Scientist: The target is a lipocalin-like domain-containing protein from Hymenobacter: MKLHFRSYLCILMASAGLLAGCSKSPVTPEAAKAELLVGHWELTQTDGGPTGGIQAAAPDEKHEIVFTNNKATFIRNGVATASPSYTLFQANSYVNRCPQTFLAYGRRSGQEKEFIERITSTELVIVEDYADGLGYYYKRR

The starting binder is a nanobody, with both chains numbered sequentially: QLQLVESGGGLVQAGGSMRLSCAASRNIPSYEMGWHRQAPGKQRELVAKIKYLRNIYADSVKGRFTISRDNTKNTVYLQMNSLKVEDTAVYYCAAGHYDSDNEYWGQGTQVTVSS

A model of the two together, with the target as the first chain:
């Protein structure tokens, strides 16, 4: 298993599976994540990928997501490009072996897996859960 | 029912470029869209798929092919540059509604790359 260059805080759990280094650090409770997710988010940067570098969002390529309680609307330069349904579920991450809140769009998201790494009232970080996956960093609008 | 019609295929010399088009009968923002290809005697393979923030490409075409869409024309494009003989195949446009298991396929368009 390849771990990307992201630093993760994990607690090792030898008897019930692998919680290698997973931490109970102060993060948003699971029940509150669904409520915080609802709203309007603007992409500010990405990181990861084959190069591992940080890339600021291009000023002339604005990406936004609007989450309602059951839909995710992707917006590019002010124009909605897709509006799938979404679901949240708990699973262990491939890249860090920790429990994470996964985000799936529509019914056709088979091998493409993303999880919410961090969410607050102002910040949202979504990570692609595979080798060389990207992290997407959003601010609330 | 969604109907897909490919166009733009044909004969091209190696190193050349070609753009395929896929016209859809309904508004494509509700659909996950992509291109597949099938060479003689081989299994159909994914070439490119439009995703929400970045597109997915087969390793064999990364850096050479670009998928894009124009929602006002209900059309998906595949720009193919630096074509190789091994890109010779029938290219199919494919679509699935985000919230359904149904898949829709075009009839295919032949791309032939000559040396």
């Amino acid at each position: 298993m390849k771990l990307h260059f992201r630093s993760y805080l994990c607690i090792l759990m030898a008897s019930a599976g692998l919680l290698a280094g997973c931490s109970k650090s102060p993060v948003t409770p699971e029940a509150a994540k669904a409520e915080l997710l609802v709203g309007h988010w603007e992409l500010t940067q990405t990181d990861g990928g084959p190069t591992g570098g940080i890339q600021a969002a291009a000023p002339d390529e604005k990406h936004e997501i609007v989450f309602t309680n059951n839909k995710a609307t992707f917006i590019r330069n002010g124009v909605a490009t897709a509006s799938p349904s979404y679901t949240l579920f708990q699973a262990n991450s491939y890249v860090n072996r920790c429990p994470q809140t996964f985000l799936a769009y529509g019914r056709r998201s088979g091998q493409e897996k993303e999880f919410i790494e961090r969410i607050t009232s102002t910040e949202l970080v979504i990570v692609e859960d595979y080798a060389d996956g990207l992290g997407y960093y959003y601010k609330r609008r | 029912q969604l109907q897909l019609v490919e166009s733009g295929g044909g004969l091209v010399q190696a190193g050349g470029s070609m753009r395929l088009s896929c016209a859809a009968s309904r508004n494509i923002p509700s659909y996950e869209m992509g291109w597949h290809r099938q060479a003689p005697g081989k299994q159909r393979e994914l070439v490119a798929k439009i995703k929400y923030l970045r597109n997915i490409y087969a390793d064999s075409v990364k850096g050479r092919f670009t998928i894009s869409r124009d929602n006002t024309k209900n059309t998906v494009y595949l720009q193919m540059n630096s074509l190789k003989v091994e890109d010779t195949a029938v290219y199919y446009c494919a679509a699935g509604h985000y919230d359904s298991d149904n898949e829709y396929w075009g009839q295919g368009t032949q791309v032939t790359v000559s040396s």

Colleague: Every structure and outcome here is a computed prediction, not a lab measurement.

Scientist: Does S100D in the binder hurt or help binding?

Colleague: It is predicted to hurt. Ser100, in the binder's CDR3 loop, has a backbone hydrogen bond with target Arg108. With aspartate, the binder cannot be placed reliably, so nearby positive charge apparently doesn't guarantee that an acid fits.

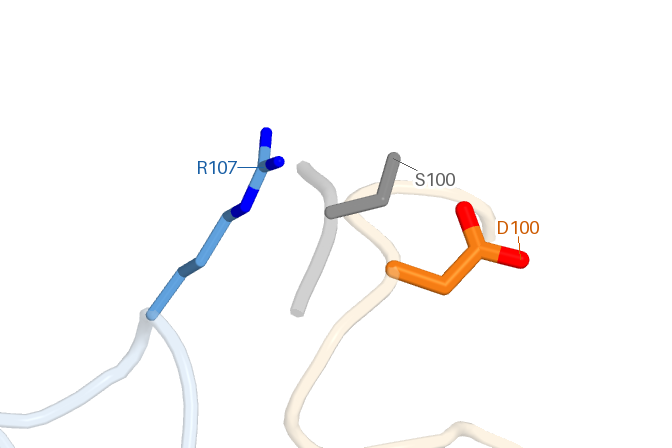
S100D beside target Arg107, with the old side chain gray, the new one orange and target residues blue. Throughout, dashed lines are the polar contacts of just the one model drawn; the discussion ignores those that don't recur across predictions.

Scientist: Would E32Y hurt how the binder sticks?

Colleague: Yes, it's predicted to hurt badly. Glu32 in CDR1 only grazes target Arg108, yet the mutant has no convincing placement. Lost charge attraction or the ring's bulk could be responsible.

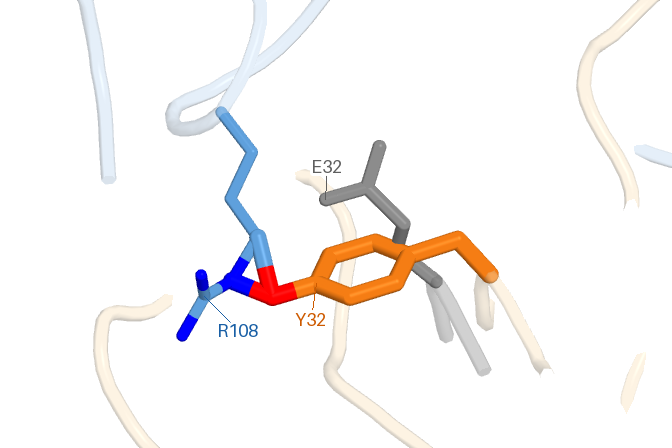
E32Y beside target Arg108.

Scientist: Would Y52W make a stronger or weaker candidate?

Colleague: Neither; it is modelled as equivalent, so the starting design remains the current lead. Either ring at this CDR2 position rests against target Phe74, Ala82, Pro84 and Tyr105. That largely hydrophobic patch seems to gain nothing from extra bulk.

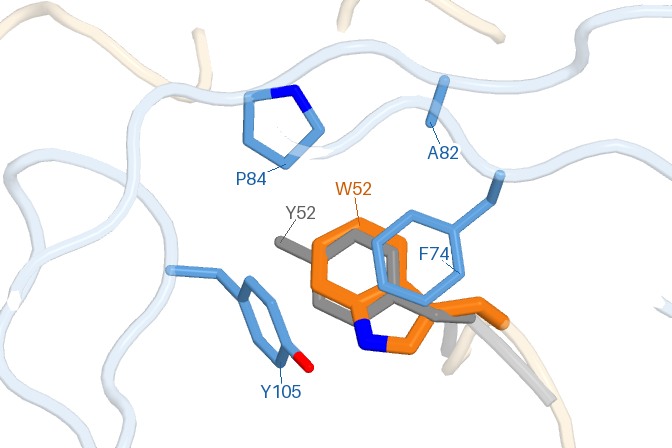
Y52W with target Phe74, Ala82, Pro84 and Tyr105.

Scientist: I'm thinking about D99Q. Worth it?

Colleague: Probably not; binding is predicted to fall sharply. Asp99 in CDR3 forms a salt bridge with target Lys71 and a hydrogen bond to target Ser85. Glutamine is longer and neutral, which may explain why no dependable binding arrangement emerges.

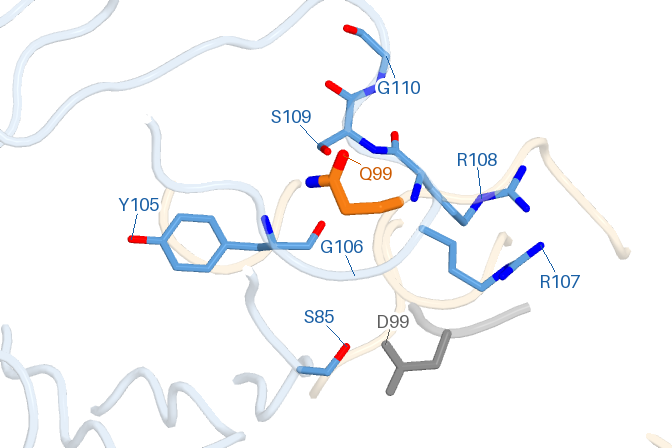
D99Q overlaid on the current lead's pose, near target Ser85, Arg107 and Arg108.

Scientist: Is R54W an upgrade?

Colleague: No, a large predicted downgrade. Arg54 in CDR2 pairs its charge with target Glu128, hydrogen-bonds to target Tyr130 and lies against target Leu134. Tryptophan cannot supply that salt bridge, a likely reason the binder's placement becomes uncertain.

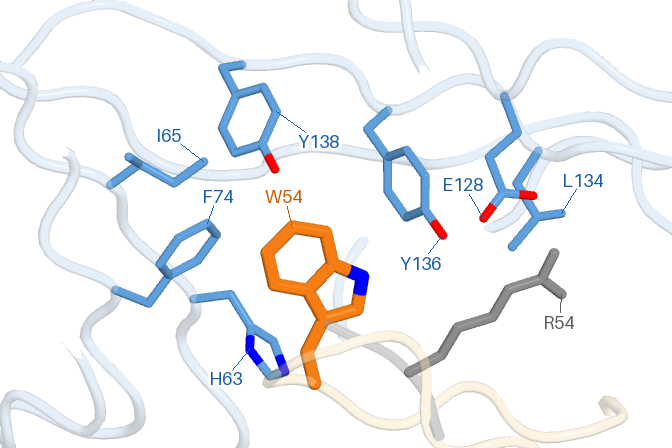
R54W with target Phe74, Glu128, Leu134 and Tyr136.

Scientist: Would you keep or drop a mutant with Y52L and D99Y?

Colleague: Drop it; predicted binding suffers greatly, with no trustworthy fit. The binder gives up both Tyr52's ring on the hydrophobic patch and Asp99's charge opposite target Lys71. Given D99Q, losing the aspartate might suffice, but leucine's effect can't be separated out.

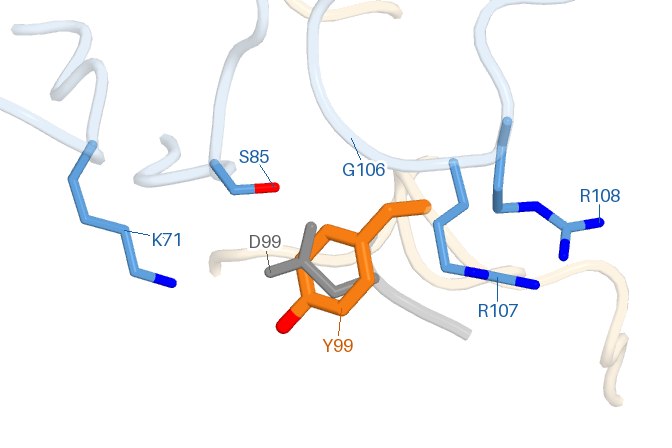
D99Y overlaid on the current lead's pose, near target Lys71 and Ser85.

Scientist: Does D101I hurt or help?

Colleague: It is expected to hurt. Asp101 in CDR3 only brushes target Arg107 and Arg108, but isoleucine leaves the binding position unresolved. An acid plausibly suits these positive neighbours better than a hydrocarbon does.

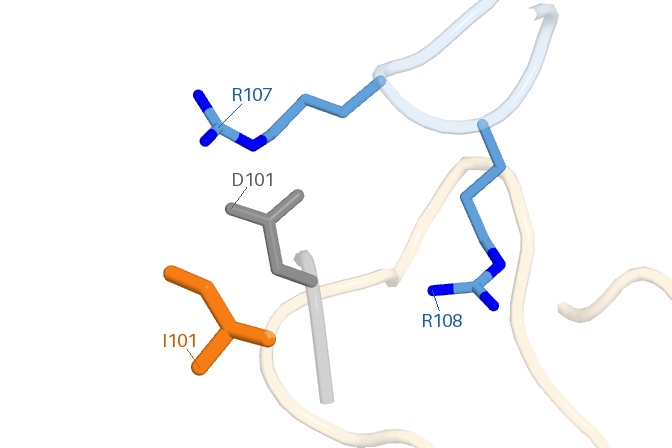
D101I overlaid on the current lead's pose, near target Arg107 and Arg108.

Scientist: Would P29I hurt the binder's hold?

Colleague: No, it's actually predicted to help, and this mutant becomes the current lead. Pro29 in CDR1 hardly reaches target Thr81 and Ala82, whereas isoleucine settles against target Ala80 and Ala82. Its branched hydrophobic side chain probably covers these small strand residues better.

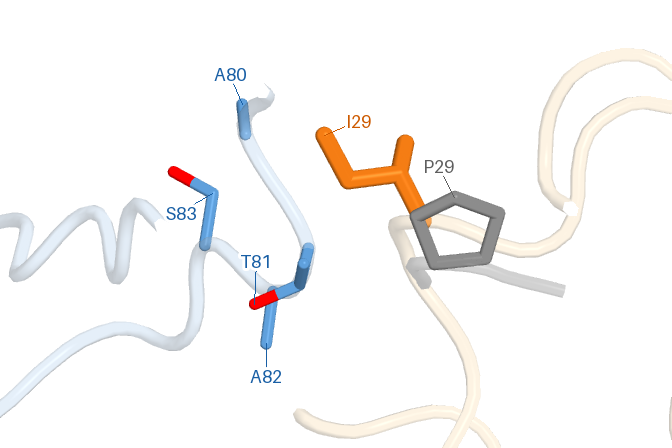
P29I with target Ala80, Thr81, Ala82 and Ser83.

Scientist: Would adding Y98E give a stronger or weaker candidate?

Colleague: Weaker, by prediction. Tyr98 in CDR3 sits against target Ala82 and Pro84. Glutamate keeps the proline contact and a backbone-to-backbone hydrogen bond with target Arg107, but loses the alanine. Elsewhere, binder Leu53 gains contact with target Glu114, while binder Arg69 and Asp99 lose hydrogen bonds to the target backbone at Thr81 and Ser85. The ring seems better suited to this nonpolar spot.

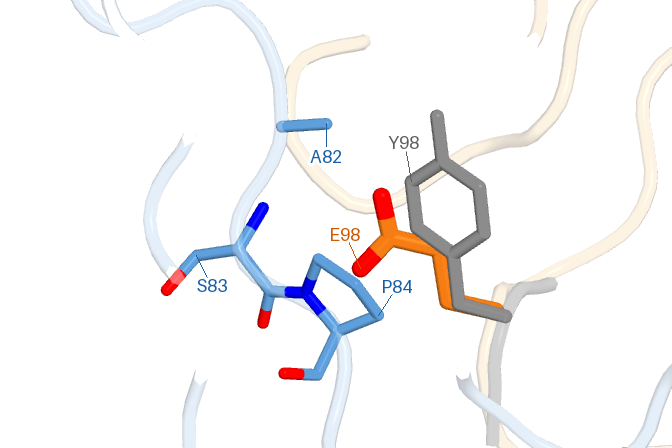
Y98E with target Ala82, Ser83 and Pro84.

Scientist: Is D101I worth it with the binder's Ile29 in place?

Colleague: Probably not; a steep fall in binding is predicted. In the current lead, Asp101 has a salt bridge with target Arg107 and a backbone hydrogen bond with target Arg108. The mutant again lacks a reliable placement, and having a salt bridge to lose may explain the larger penalty.

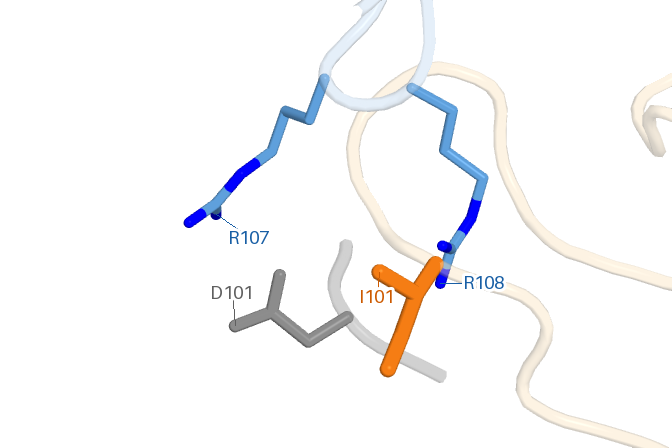
D101I superimposed on the current lead's pose, beside target Arg107 and Arg108.

Scientist: Is R54Q an upgrade?

Colleague: No, a predicted downgrade. Binder Arg54's salt bridge, hydrogen bond and packing give way to glancing contact with target Glu128 and Tyr136. Together with R54W, this suggests that the site favors arginine's charge and reach.

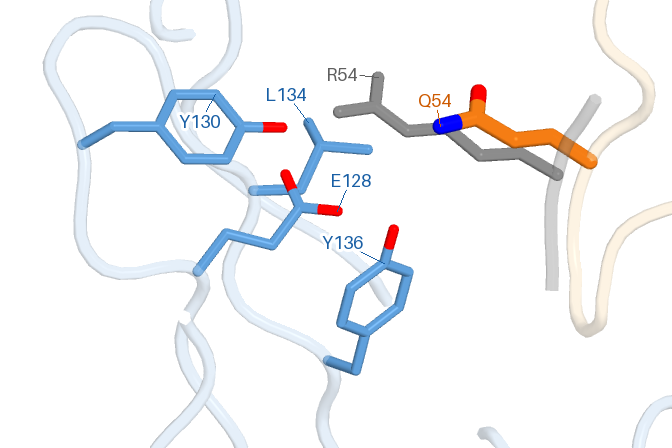
R54Q with target Glu128, Tyr130, Leu134 and Tyr136.

Scientist: Would you keep Y52P or drop it?

Colleague: Keep it; modelled binding improves, so it joins P29I in the current lead. Proline retains contact with target Phe74 and Tyr105, loses target Ala82 and Pro84, and gains a backbone hydrogen bond with target Arg76. An aromatic ring appears unnecessary here, and proline may hold CDR2 in a shape that favors the new bond.

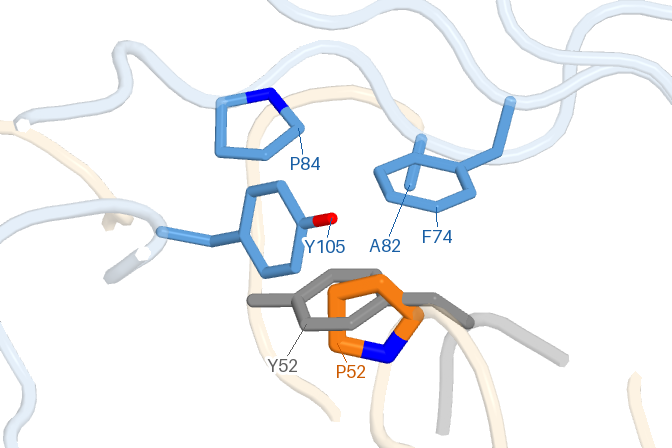
Y52P with target Phe74, Ala82, Pro84 and Tyr105.

Scientist: Do E32L and Y98R together hurt or help?

Colleague: They are predicted to hurt severely, leaving no credible bound arrangement. Binder Glu32 now lies against target Arg108, and binder Tyr98 against target Ala82 and Pro84. Removing an acid and adding a positive charge near the target's arginines may cause repulsion, though neither change can be blamed alone.

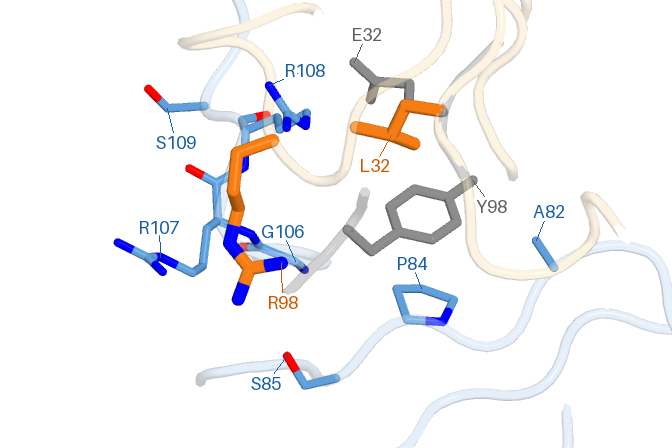
E32L and Y98R overlaid on the current lead's pose, near target Ala82, Pro84, Arg107 and Arg108.

Scientist: Would N102P with E103D hurt how it sticks?

Colleague: Yes, the pair is predicted to hurt. In CDR3, Asn102 has a backbone hydrogen bond and Glu103 a salt bridge with target Arg108; neither replacement keeps a stable target contact. The binder shifts, its His97 and Tyr98 gaining contacts with target Arg107 and Tyr105, while its Arg69 and Tyr98 lose target Thr81 and Ala82. Proline's constrained backbone, aspartate's shorter reach or both could be responsible.

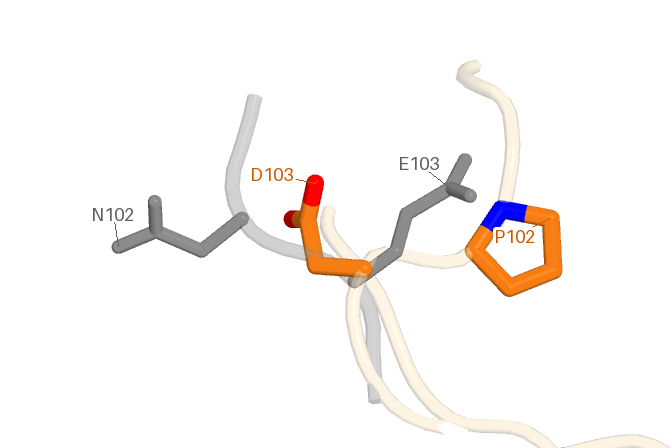
N102P and E103D, with the current lead overlaid on the mutant's pose and no target residue close enough to draw.

Scientist: Would L53V with N102T be stronger or weaker?

Colleague: Stronger, the prediction says, making this the current lead. Val53 in CDR2 keeps leucine's contacts with target Phe74 and Tyr136 but loses target Glu114. Binder Thr102 preserves the backbone hydrogen bond with target Arg108. Framework Asn71 trades a hydrogen bond to target Ala80's backbone for packing against target Val79. These contacts don't clearly explain the gain, and neither change can take sole credit.

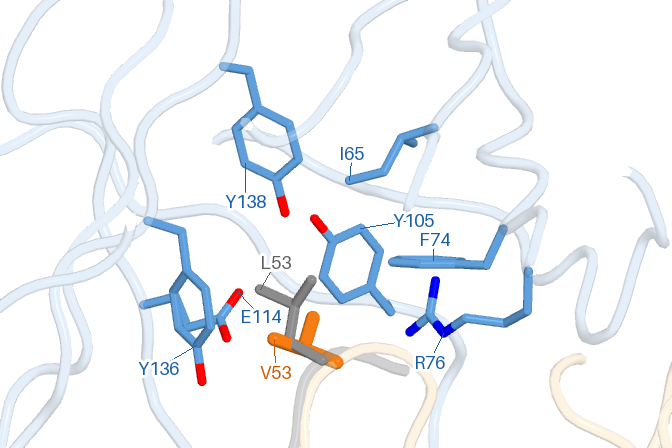
L53V with target Phe74, Glu114 and Tyr136.

Scientist: Which design ranks best overall?

Colleague: The one carrying P29I, Y52P, L53V and N102T. It ranks far above the start, with moderate confidence in its predicted interface. Its sequence is: QLQLVESGGGLVQAGGSMRLSCAASRNIISYEMGWHRQAPGKQRELVAKIKPVRNIYADSVKGRFTISRDNTKNTVYLQMNSLKVEDTAVYYCAAGHYDSDTEYWGQGTQVTVSS

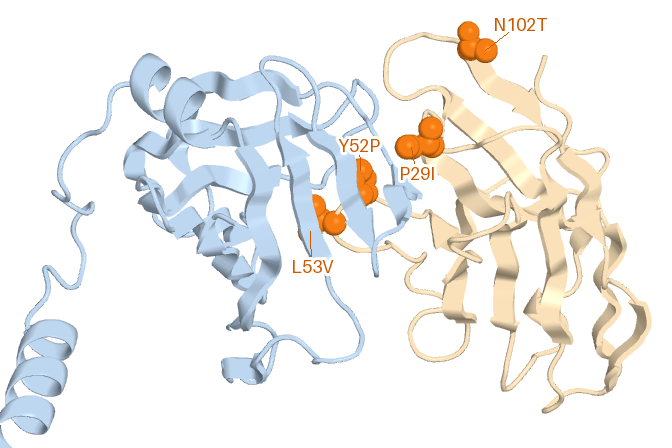
The final complex, with the target pale blue, the binder pale orange and side chains that differ from the start as orange spheres.

Scientist: What does this target want from a binder?

Colleague: The predictions favor matched charges: binder Asp99 opposite target Lys71, binder Arg54 opposite target Glu128, and binder Glu32, Asp101 and Glu103 around target Arg107 and Arg108. Backbone hydrogen bonds also hold that arginine pair, with small neutral residues fitting at binder positions 100 and 102.

They also favor nonpolar packing: binder Ile29 against target Ala80 and Ala82, binder Tyr98 against target Ala82 and Pro84, and the binder's compact Pro52 and Val53 against target Phe74.

They argue against removing the matched charges, putting a charge at binder position 98, adding an acid at 100, or combining proline at 102 with a shorter acid at 103.